Editing a helical minibinder against a Hafnia DUF1380 protein

The target, a DUF1380 domain-containing protein from Hafnia: MYGKVNEVCAKLLREFSPQDNIALLIWTPLAVEEFSEDLDPTKEEVLYILQEIGETDEDAHQRYGIGETFVRETLAMYREEQQNQKAITVPYELLSALIPYIDAGMAQAAQKGNGVPLDGDYLRLERLNALLAMG

The starting binder, 71 residues long: GEREARIAALKLRIEYIQIEILDLKQLMRIALDNAAGDLNRSEIFPYYTFKIHYYERQLRRAQKALAEAQA

Predicted complex (target, then binder):
């Protein structure tokens, strides 16, 4: 559960009877900042991690525990994801000239066995070839 | 227009996330198959499942956003 205080309170009243006994563990931006201070998180990053904490289901909380490691690893995942989504512009000739070597290398690794490309690598190659066919 | 560009971006993000999950599941299987015992397995499983669950949350958000953009 994540949101502004009034939104969270409304959700609690919808999910529980006023007669129910419940226990709450509350996370704030300050706690997230304290666990990641040396990594200099931005305000956007702090709120993102706080949302991840609130949207992680009960089974994941019990399996991993939610504390400093979760905060720091989630920040690392977010930063890696942002880097991996960066787009670059490259000349068509640069990529089209190298594709035959990529195809041969992947085929040789698959034929030899050990070091076989991941299924995801074939999907990446298919996507790259589709982009070049459009250009 | 702007709606069509957002739909296209969400589809690309969903594809990216699905490939990341596929890689993590395959890498976990390889690591578990090569594990030298229960101790190594007990370290491998949490490492990959944390990352898989992270991306599964992102996938659900992106799929919901795509459905809303297409409505």
């Amino acid at each position: 559960m994540y949101g502004k205080v009034n939104e969270v309170c409304a959700k609690l009243l919808r999910e529980f009877s006023p007669q129910d006994n419940i226990a709450l563990l509350i996370w704030t931006p300050l706690a997230v900042e304290e666990f990641s201070e040396d990594l200099d998180p931005t305000k956007e990053e702090v709120l993102y991690i706080l949302q991840e904490i609130g949207e992680t289901d009960e089974d994941a909380h019990q399996r991993y525990g939610i504390g400093e490691t979760f905060v720091r690893e989630t920040l690392a995942m977010y930063r890696e994801e942002q880097q991996n989504q960066k787009a670059i512009t490259v000349p068509y000739e640069l990529l089209s000239a190298l594709i035959p070597y990529i195809d041969a290398g992947m085929a040789q690794a698959a034929q030899k066995g050990n070091g076989v490309p991941l299924d995801g690598d074939y999907l990446r190659l298919e996507r790259l070839n589709a982009l070049l066919a459009m250009g | 227009g702007e709606r069509e560009a957002r739909i296209a971006a969400l589809k690309l993000r969903i594809e990216y996330i699905q490939i990341e999950i596929l890689d993590l599941k395959q890498l976990m299987r390889i690591a578990l198959d090569n594990a030298a015992g229960d101790l190594n397995r007990s370290e491998i499983f949490p490492y990959y499942t944390f990352k898989i669950h992270y991306y599964e949350r992102q996938l659900r958000r992106a799929q919901k956003a795509l459905a809303e953009a297409q409505a």

The site was largely helical. The binder's first helix lay against the target's Leu118 to Arg124, while its second crossed the target's Tyr48, Phe70 and Met77, among acidic residues such as Glu52, Glu55 and Glu81. All structures and binding effects here came from computation, not measurement. Each variant edited the working design, initially the starting binder, and its edits were kept only if predicted binding improved.

Variant 1, Thr49→Ser with Lys51→Leu, was annotated as affinity-neutral in the prediction. Neither side chain at 49 held a steady contact. Leucine packed against target Met77 as lysine had, suggesting that this contact needed no charge.

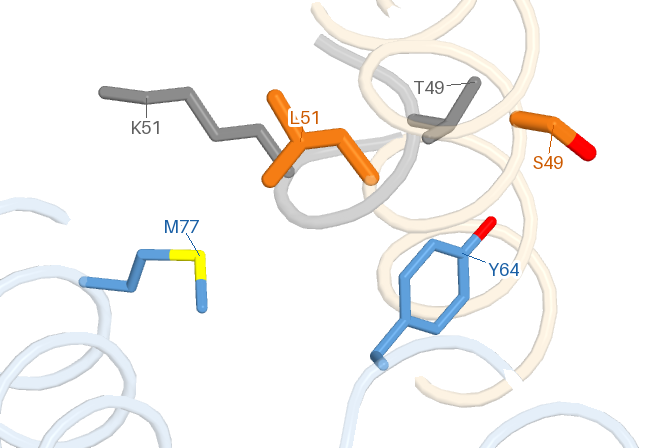
Lys51→Leu and Thr49→Ser near target Tyr64 and Met77, with old side chains gray, new ones orange and target residues blue. Each close-up shows one of several predicted models, with close polar atoms joined by dashes; some don't hold up in repeat predictions, and the text doesn't count them.

With Tyr16→Arg and Tyr54→Val applied in variant 2, predicted binding was maintained. Position 16 traded packing on target Asn84 for a salt bridge to Glu81. Val54 still touched target Met77 but lost the hydrogen bonds to Tyr48 and Glu81, so gain and loss may have cancelled.

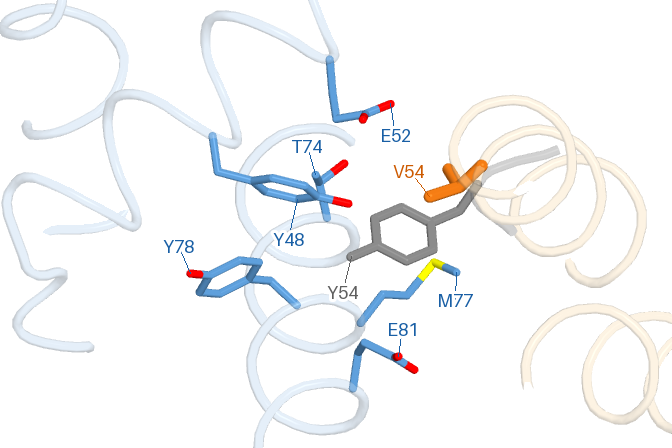
Tyr54→Val near target Tyr48, Met77 and Glu81.

Swapping in Ile19→Val and Tyr55→Phe left variant 3 an equally good binder, as modelled. The shorter valine kept target Gly120 but lost Leu123. Phe55 still packed on target Met77, so the hydroxyl seemed dispensable.

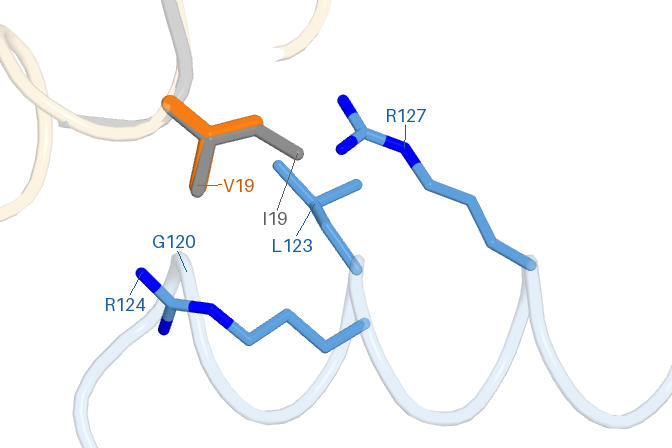
Ile19→Val near target Gly120 and Leu123.

Variant 4 combined Glu20→Arg, His53→Phe, Arg57→Ser and Gln58→Arg and was computed to be affinity-neutral. Salt bridges to target Arg124 and Glu52 disappeared, while Arg20 and Arg58 formed new ones with target Glu80 and Glu81. Phe53 added packing on target Thr56, Ala60 and Tyr64, perhaps helping to balance the exchange.

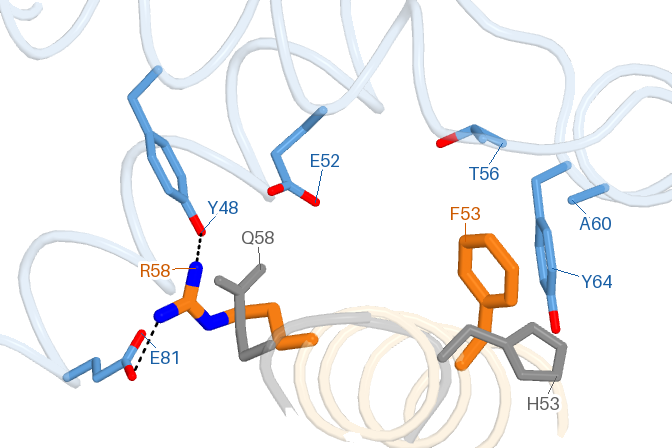
Gln58→Arg and His53→Phe near target Tyr48, Tyr64 and Glu81.

With Asp23→Phe and Arg61→Gln in variant 5, predicted binding fell sharply. Asp23 had paired with target Arg124, and Arg61 with target Glu52 and Glu55. Neutral replacements could not form those salt bridges, a plausible cause, but the binder could not be placed reliably enough to check.

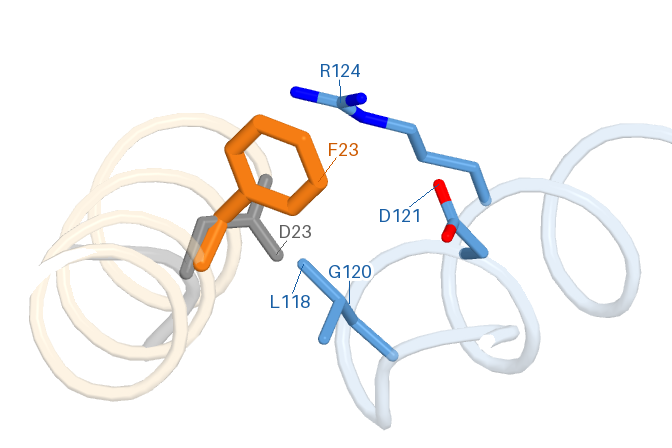
Asp23→Phe with target Leu118 and Arg124.

Introducing Leu22→Tyr, Leu27→Ile, Phe50→Leu and Arg61→Pro made variant 6 a far weaker binder in the prediction. The original residues had touched target Asp119, Leu118, Phe70 and Glu52, among others, and again no trustworthy complex emerged. Proline removed a charge and may have disrupted the second helix, though no edit was isolated.

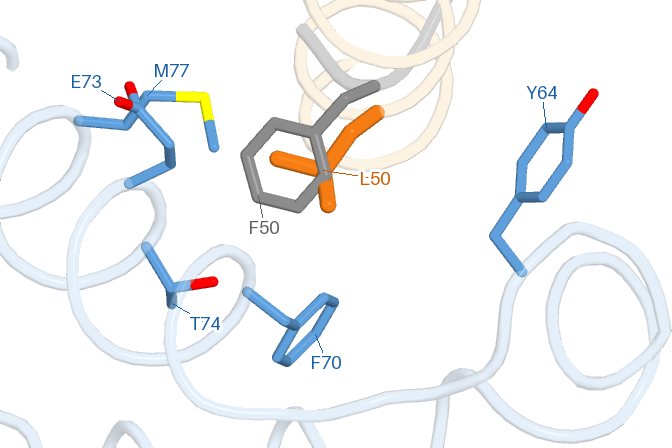
Phe50→Leu with target Phe70 and Glu73.

Variant 7, carrying Ile19→Val, Asp23→Thr, Gln26→Glu and Lys51→Ala, was predicted to be affinity-reducing. Val19 and Ala51 preserved their packing. Thr23, however, offered target Arg124 a hydrogen bond in place of a salt bridge, and Glu26 put negative charge beside target Asp119. Both electrostatic changes may have hurt.

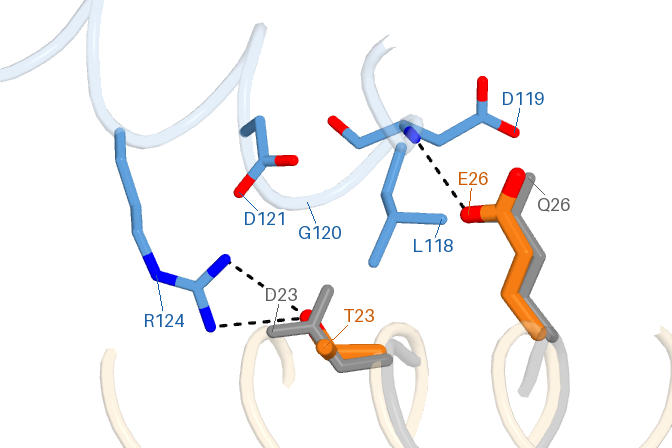
Gln26→Glu and Asp23→Thr near target Asp119 and Arg124.

With Asp23→Leu and Arg57→His in variant 8, expected binding was reduced. Leu23 packed on target Leu118, Gly120 and Arg124, and His57 hydrogen-bonded to target Glu52 and Glu55. These contacts apparently did not replace the salt bridges to Arg124 and Glu52.

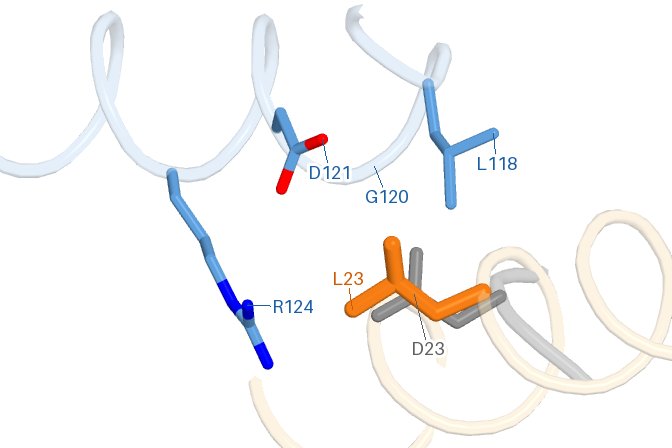
Asp23→Leu near target Leu118, Gly120 and Arg124.

Swapping in Phe45→Val, Thr49→Ser, Phe50→Tyr and Tyr55→Leu left variant 9 about as good a predicted binder. Position 45 stayed clear of the target, Ser49 reached target Tyr64, and Leu55 kept Met77. Tyr50 added hydrogen bonds to target Thr74, possibly offset by binder Glu20 losing target Arg124.

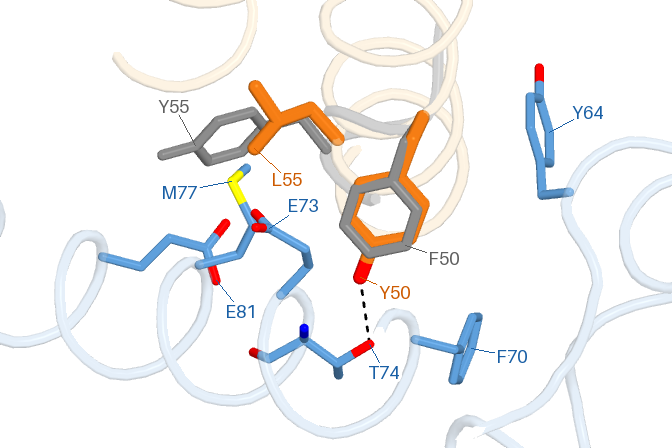
Phe50→Tyr and Tyr55→Leu near target Phe70, Thr74 and Met77.

Variant 10, Ile19→Val with Gln58→Ala, was affinity-neutral by computation. Valine again lost target Leu123, and alanine gave up hydrogen bonds to target Tyr48 and Glu52. Binder Arg61 and Tyr54 picked up those partners, perhaps compensating.

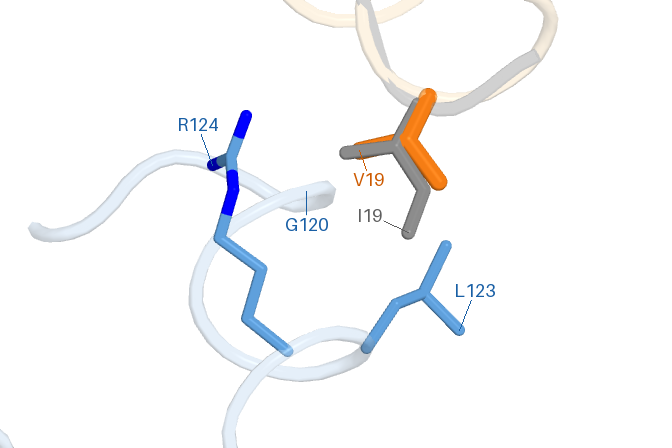
Ile19→Val beside target Gly120, Leu123 and Arg124.

With Tyr16→Ala, Leu27→Ile, Arg57→Gln and Gln58→Lys in variant 11, modelled binding held steady. Ala16 lost target Asn84, while Ile27 kept Leu118. Gln57 gave up the salt bridge to target Glu52, but Lys58 formed one with Glu81, an exchange resembling that in variant 4.

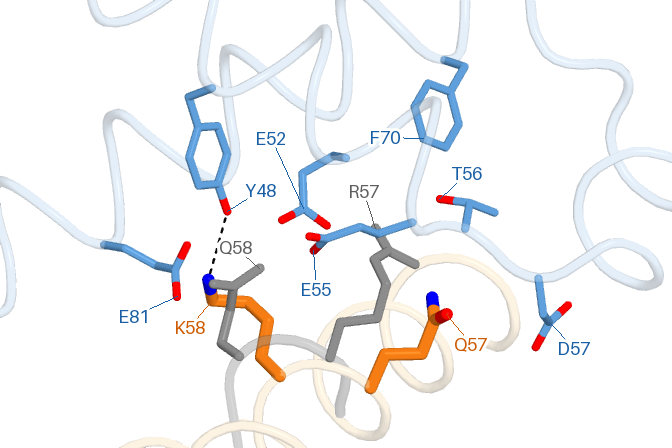
Gln58→Lys and Arg57→Gln near target Tyr48, Glu52 and Glu81.

Bringing in Glu20→Lys and Ala62→Val made variant 12 a stronger predicted binder, and it became the working design. The contacts did not readily explain this. Lys20 replaced a salt bridge with like charge beside target Arg124, and position 62 had no steady contact before or after. Meanwhile, binder Tyr16 and Tyr55 took over from Tyr54 in hydrogen bonding to target Glu81.

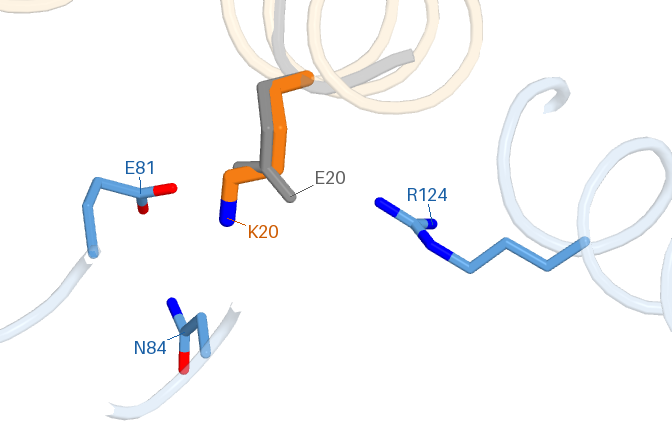
Glu20→Lys near target Glu81, Asn84 and Arg124.

Variant 13 added Tyr16→Pro, Asp23→Ala, Phe50→Met and Gln58→Phe and was computed to be affinity-reducing. Met50 retained packing on target Phe70 and Glu73, but Phe58 lost the hydrogen bonds to Tyr48 and Glu52. Ala23 surrendered target Arg124, and Pro16 lost Glu81 and may have strained the first helix.

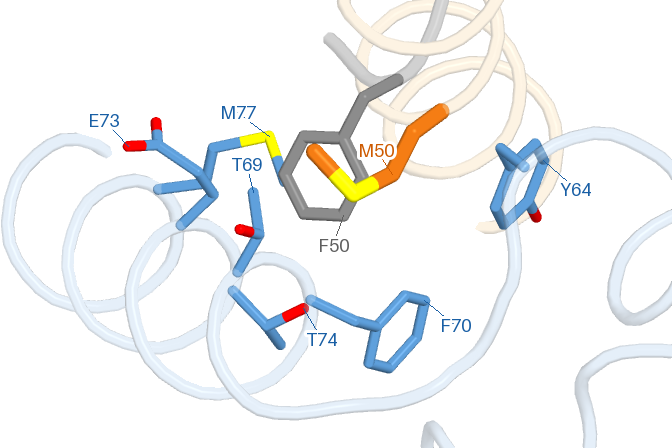
Phe50→Met near target Tyr64, Phe70 and Glu73.

With Gly1→Ser, Tyr16→Met, His53→Asp and Tyr54→Phe, predicted binding was enhanced, and variant 14 became the working design. Ser1 made no steady contact, and position 16 moved from target Glu81 to pack on Arg127. Where histidine had rested on target Tyr64, Asp53 hydrogen-bonded to it and formed a salt bridge with Arg63. Phe54 lost its hydrogen bond to target Tyr48 but extended its packing to Tyr78 and Glu81. Charge pairing and broader packing plausibly helped, though the credit could not be divided.

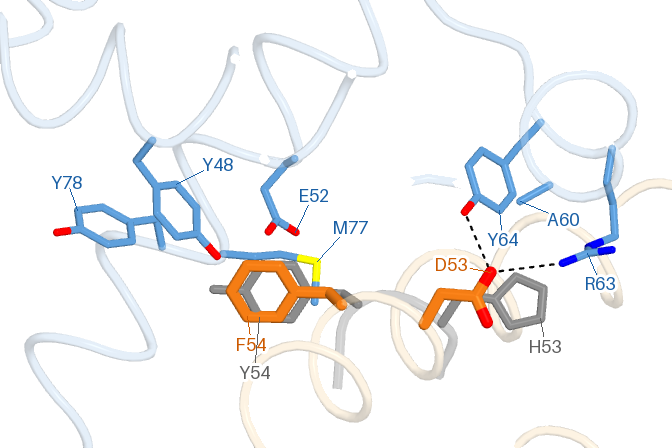
Tyr54→Phe and His53→Asp near target Tyr48, Arg63, Tyr64 and Tyr78.

Swapping in Ile19→Asp, Pro46→Tyr, Phe54→Trp and Arg61→His left variant 15 a weaker binder, as modelled. Trp54 preserved its packing, and position 46 shifted from target Tyr64 to Arg63. Asp19 paired with target Arg127 but lost packing on Gly120 and Arg124, while His61 lost the salt bridges to Glu52 and Glu55. Those losses may have outweighed the new pair.

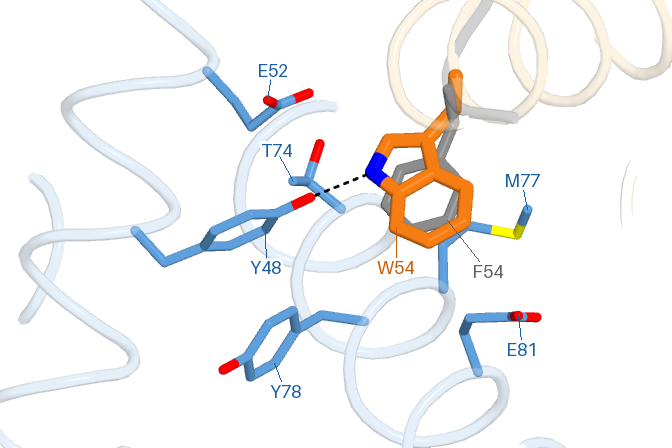
Phe54→Trp near target Tyr48, Met77 and Tyr78.

Variant 16, Phe50→Leu with Asp53→Trp, was predicted to be affinity-neutral. Leu50 kept target Phe70 and Glu73 but lost Tyr64 and Met77. Trp53 exchanged the salt bridge to target Arg63 for packing on Thr56, Ala60 and Phe70, so a large ring seemed a workable alternative there.

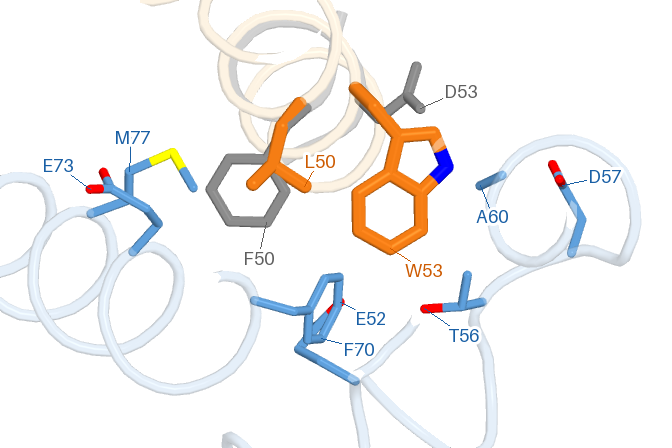
Phe50→Leu and Asp53→Trp near target Thr56, Ala60 and Phe70.

With Asp23→Met and Lys51→Ser in variant 17, computed binding was reduced. Like leucine earlier, methionine packed against target Arg124 without pairing with its charge. Ser51 only grazed target Met77, which may have added to the loss.

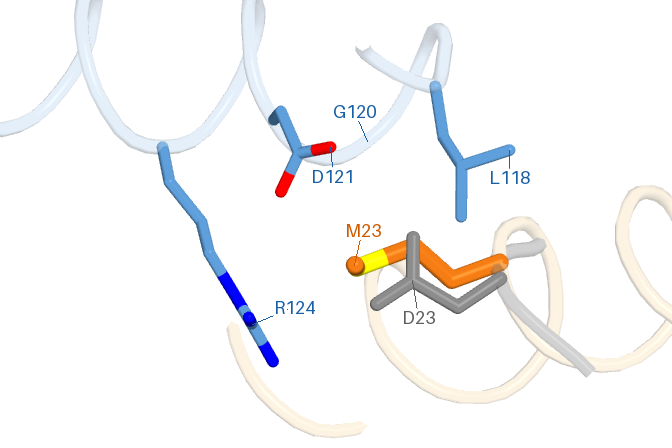
Asp23→Met near target Leu118, Gly120 and Arg124.

Introducing Met16→Glu and Arg57→Gln made variant 18 a weaker predicted binder. Glu16 lost the packing on target Arg127 without forming a salt bridge. Gln57 only brushed target Glu52 and Glu55, and unlike in variant 11, no new salt bridge arose to compensate.

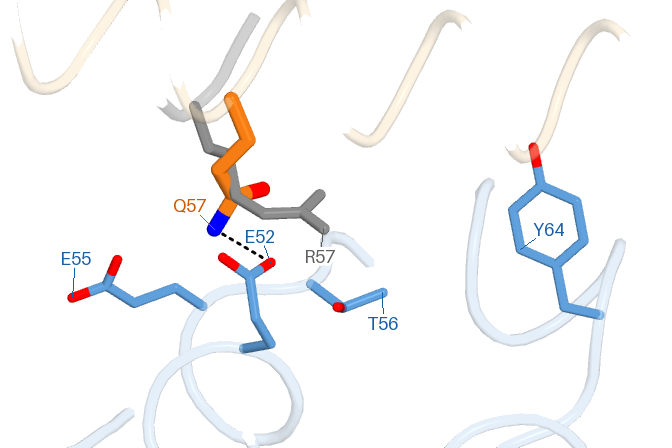
Arg57→Gln near target Glu52, Glu55 and Thr56.

Variant 19, Arg57→Phe with Arg61→Lys, was affinity-neutral in the prediction. Both positions lost their salt bridges, but Phe57 lay across target Tyr48, Gln51, Glu52 and Glu55, while Lys61 packed on Tyr48 and hydrogen-bonded to Gln51. Broad packing apparently could stand in for charge pairing here.

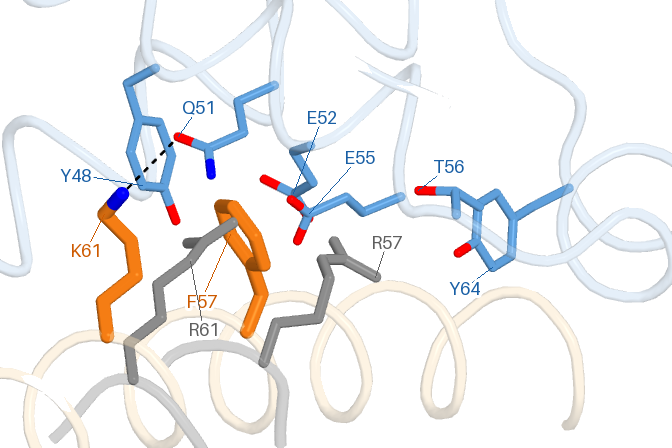
Arg57→Phe and Arg61→Lys near target Tyr48, Gln51, Glu52 and Glu55.

The best design was variant 14, carrying Gly1→Ser, Tyr16→Met, Glu20→Lys, His53→Asp, Tyr54→Phe and Ala62→Val. It was predicted to bind far better than the starting binder, through a confidently modelled interface.

Its sequence: SEREARIAALKLRIEMIQIKILDLKQLMRIALDNAAGDLNRSEIFPYYTFKIDFYERQLRRVQKALAEAQA

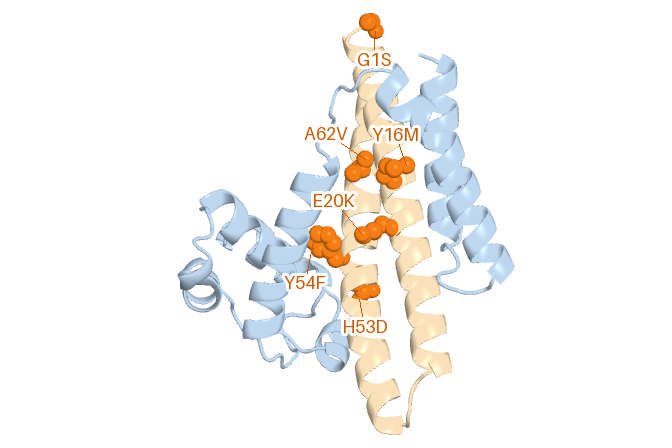
The final complex, with the target pale blue, the binder pale orange and side chains differing from the start as orange spheres.

On the binder's first helix, the predictions favored an aspartate at 23 facing target Arg124. Every variant replacing it fared worse, although each carried other edits too. Around it, they favored nonpolar side chains at 19, 22 and 27 against target Leu118 to Leu123, and a neutral Gln26 beside Asp119. Met16 against target Arg127 belonged to the best combination.

On the second helix, they favored hydrophobic side chains at 50, 54 and 55 over target Phe70, Tyr48 and Met77, with phenylalanine at 50 and 54 in the best design. Position 53 accepted either an aspartate for target Arg63 or an aromatic ring near Ala60. Arginines at 57 and 61 suited target Glu52 and Glu55, though Phe57 with Lys61 did about as well.

The changes to avoid, all inferred from combined edits, were removing the charge at 23 or 61, placing acids at 16, 19 or 26, and putting proline at the helical positions 16 or 61.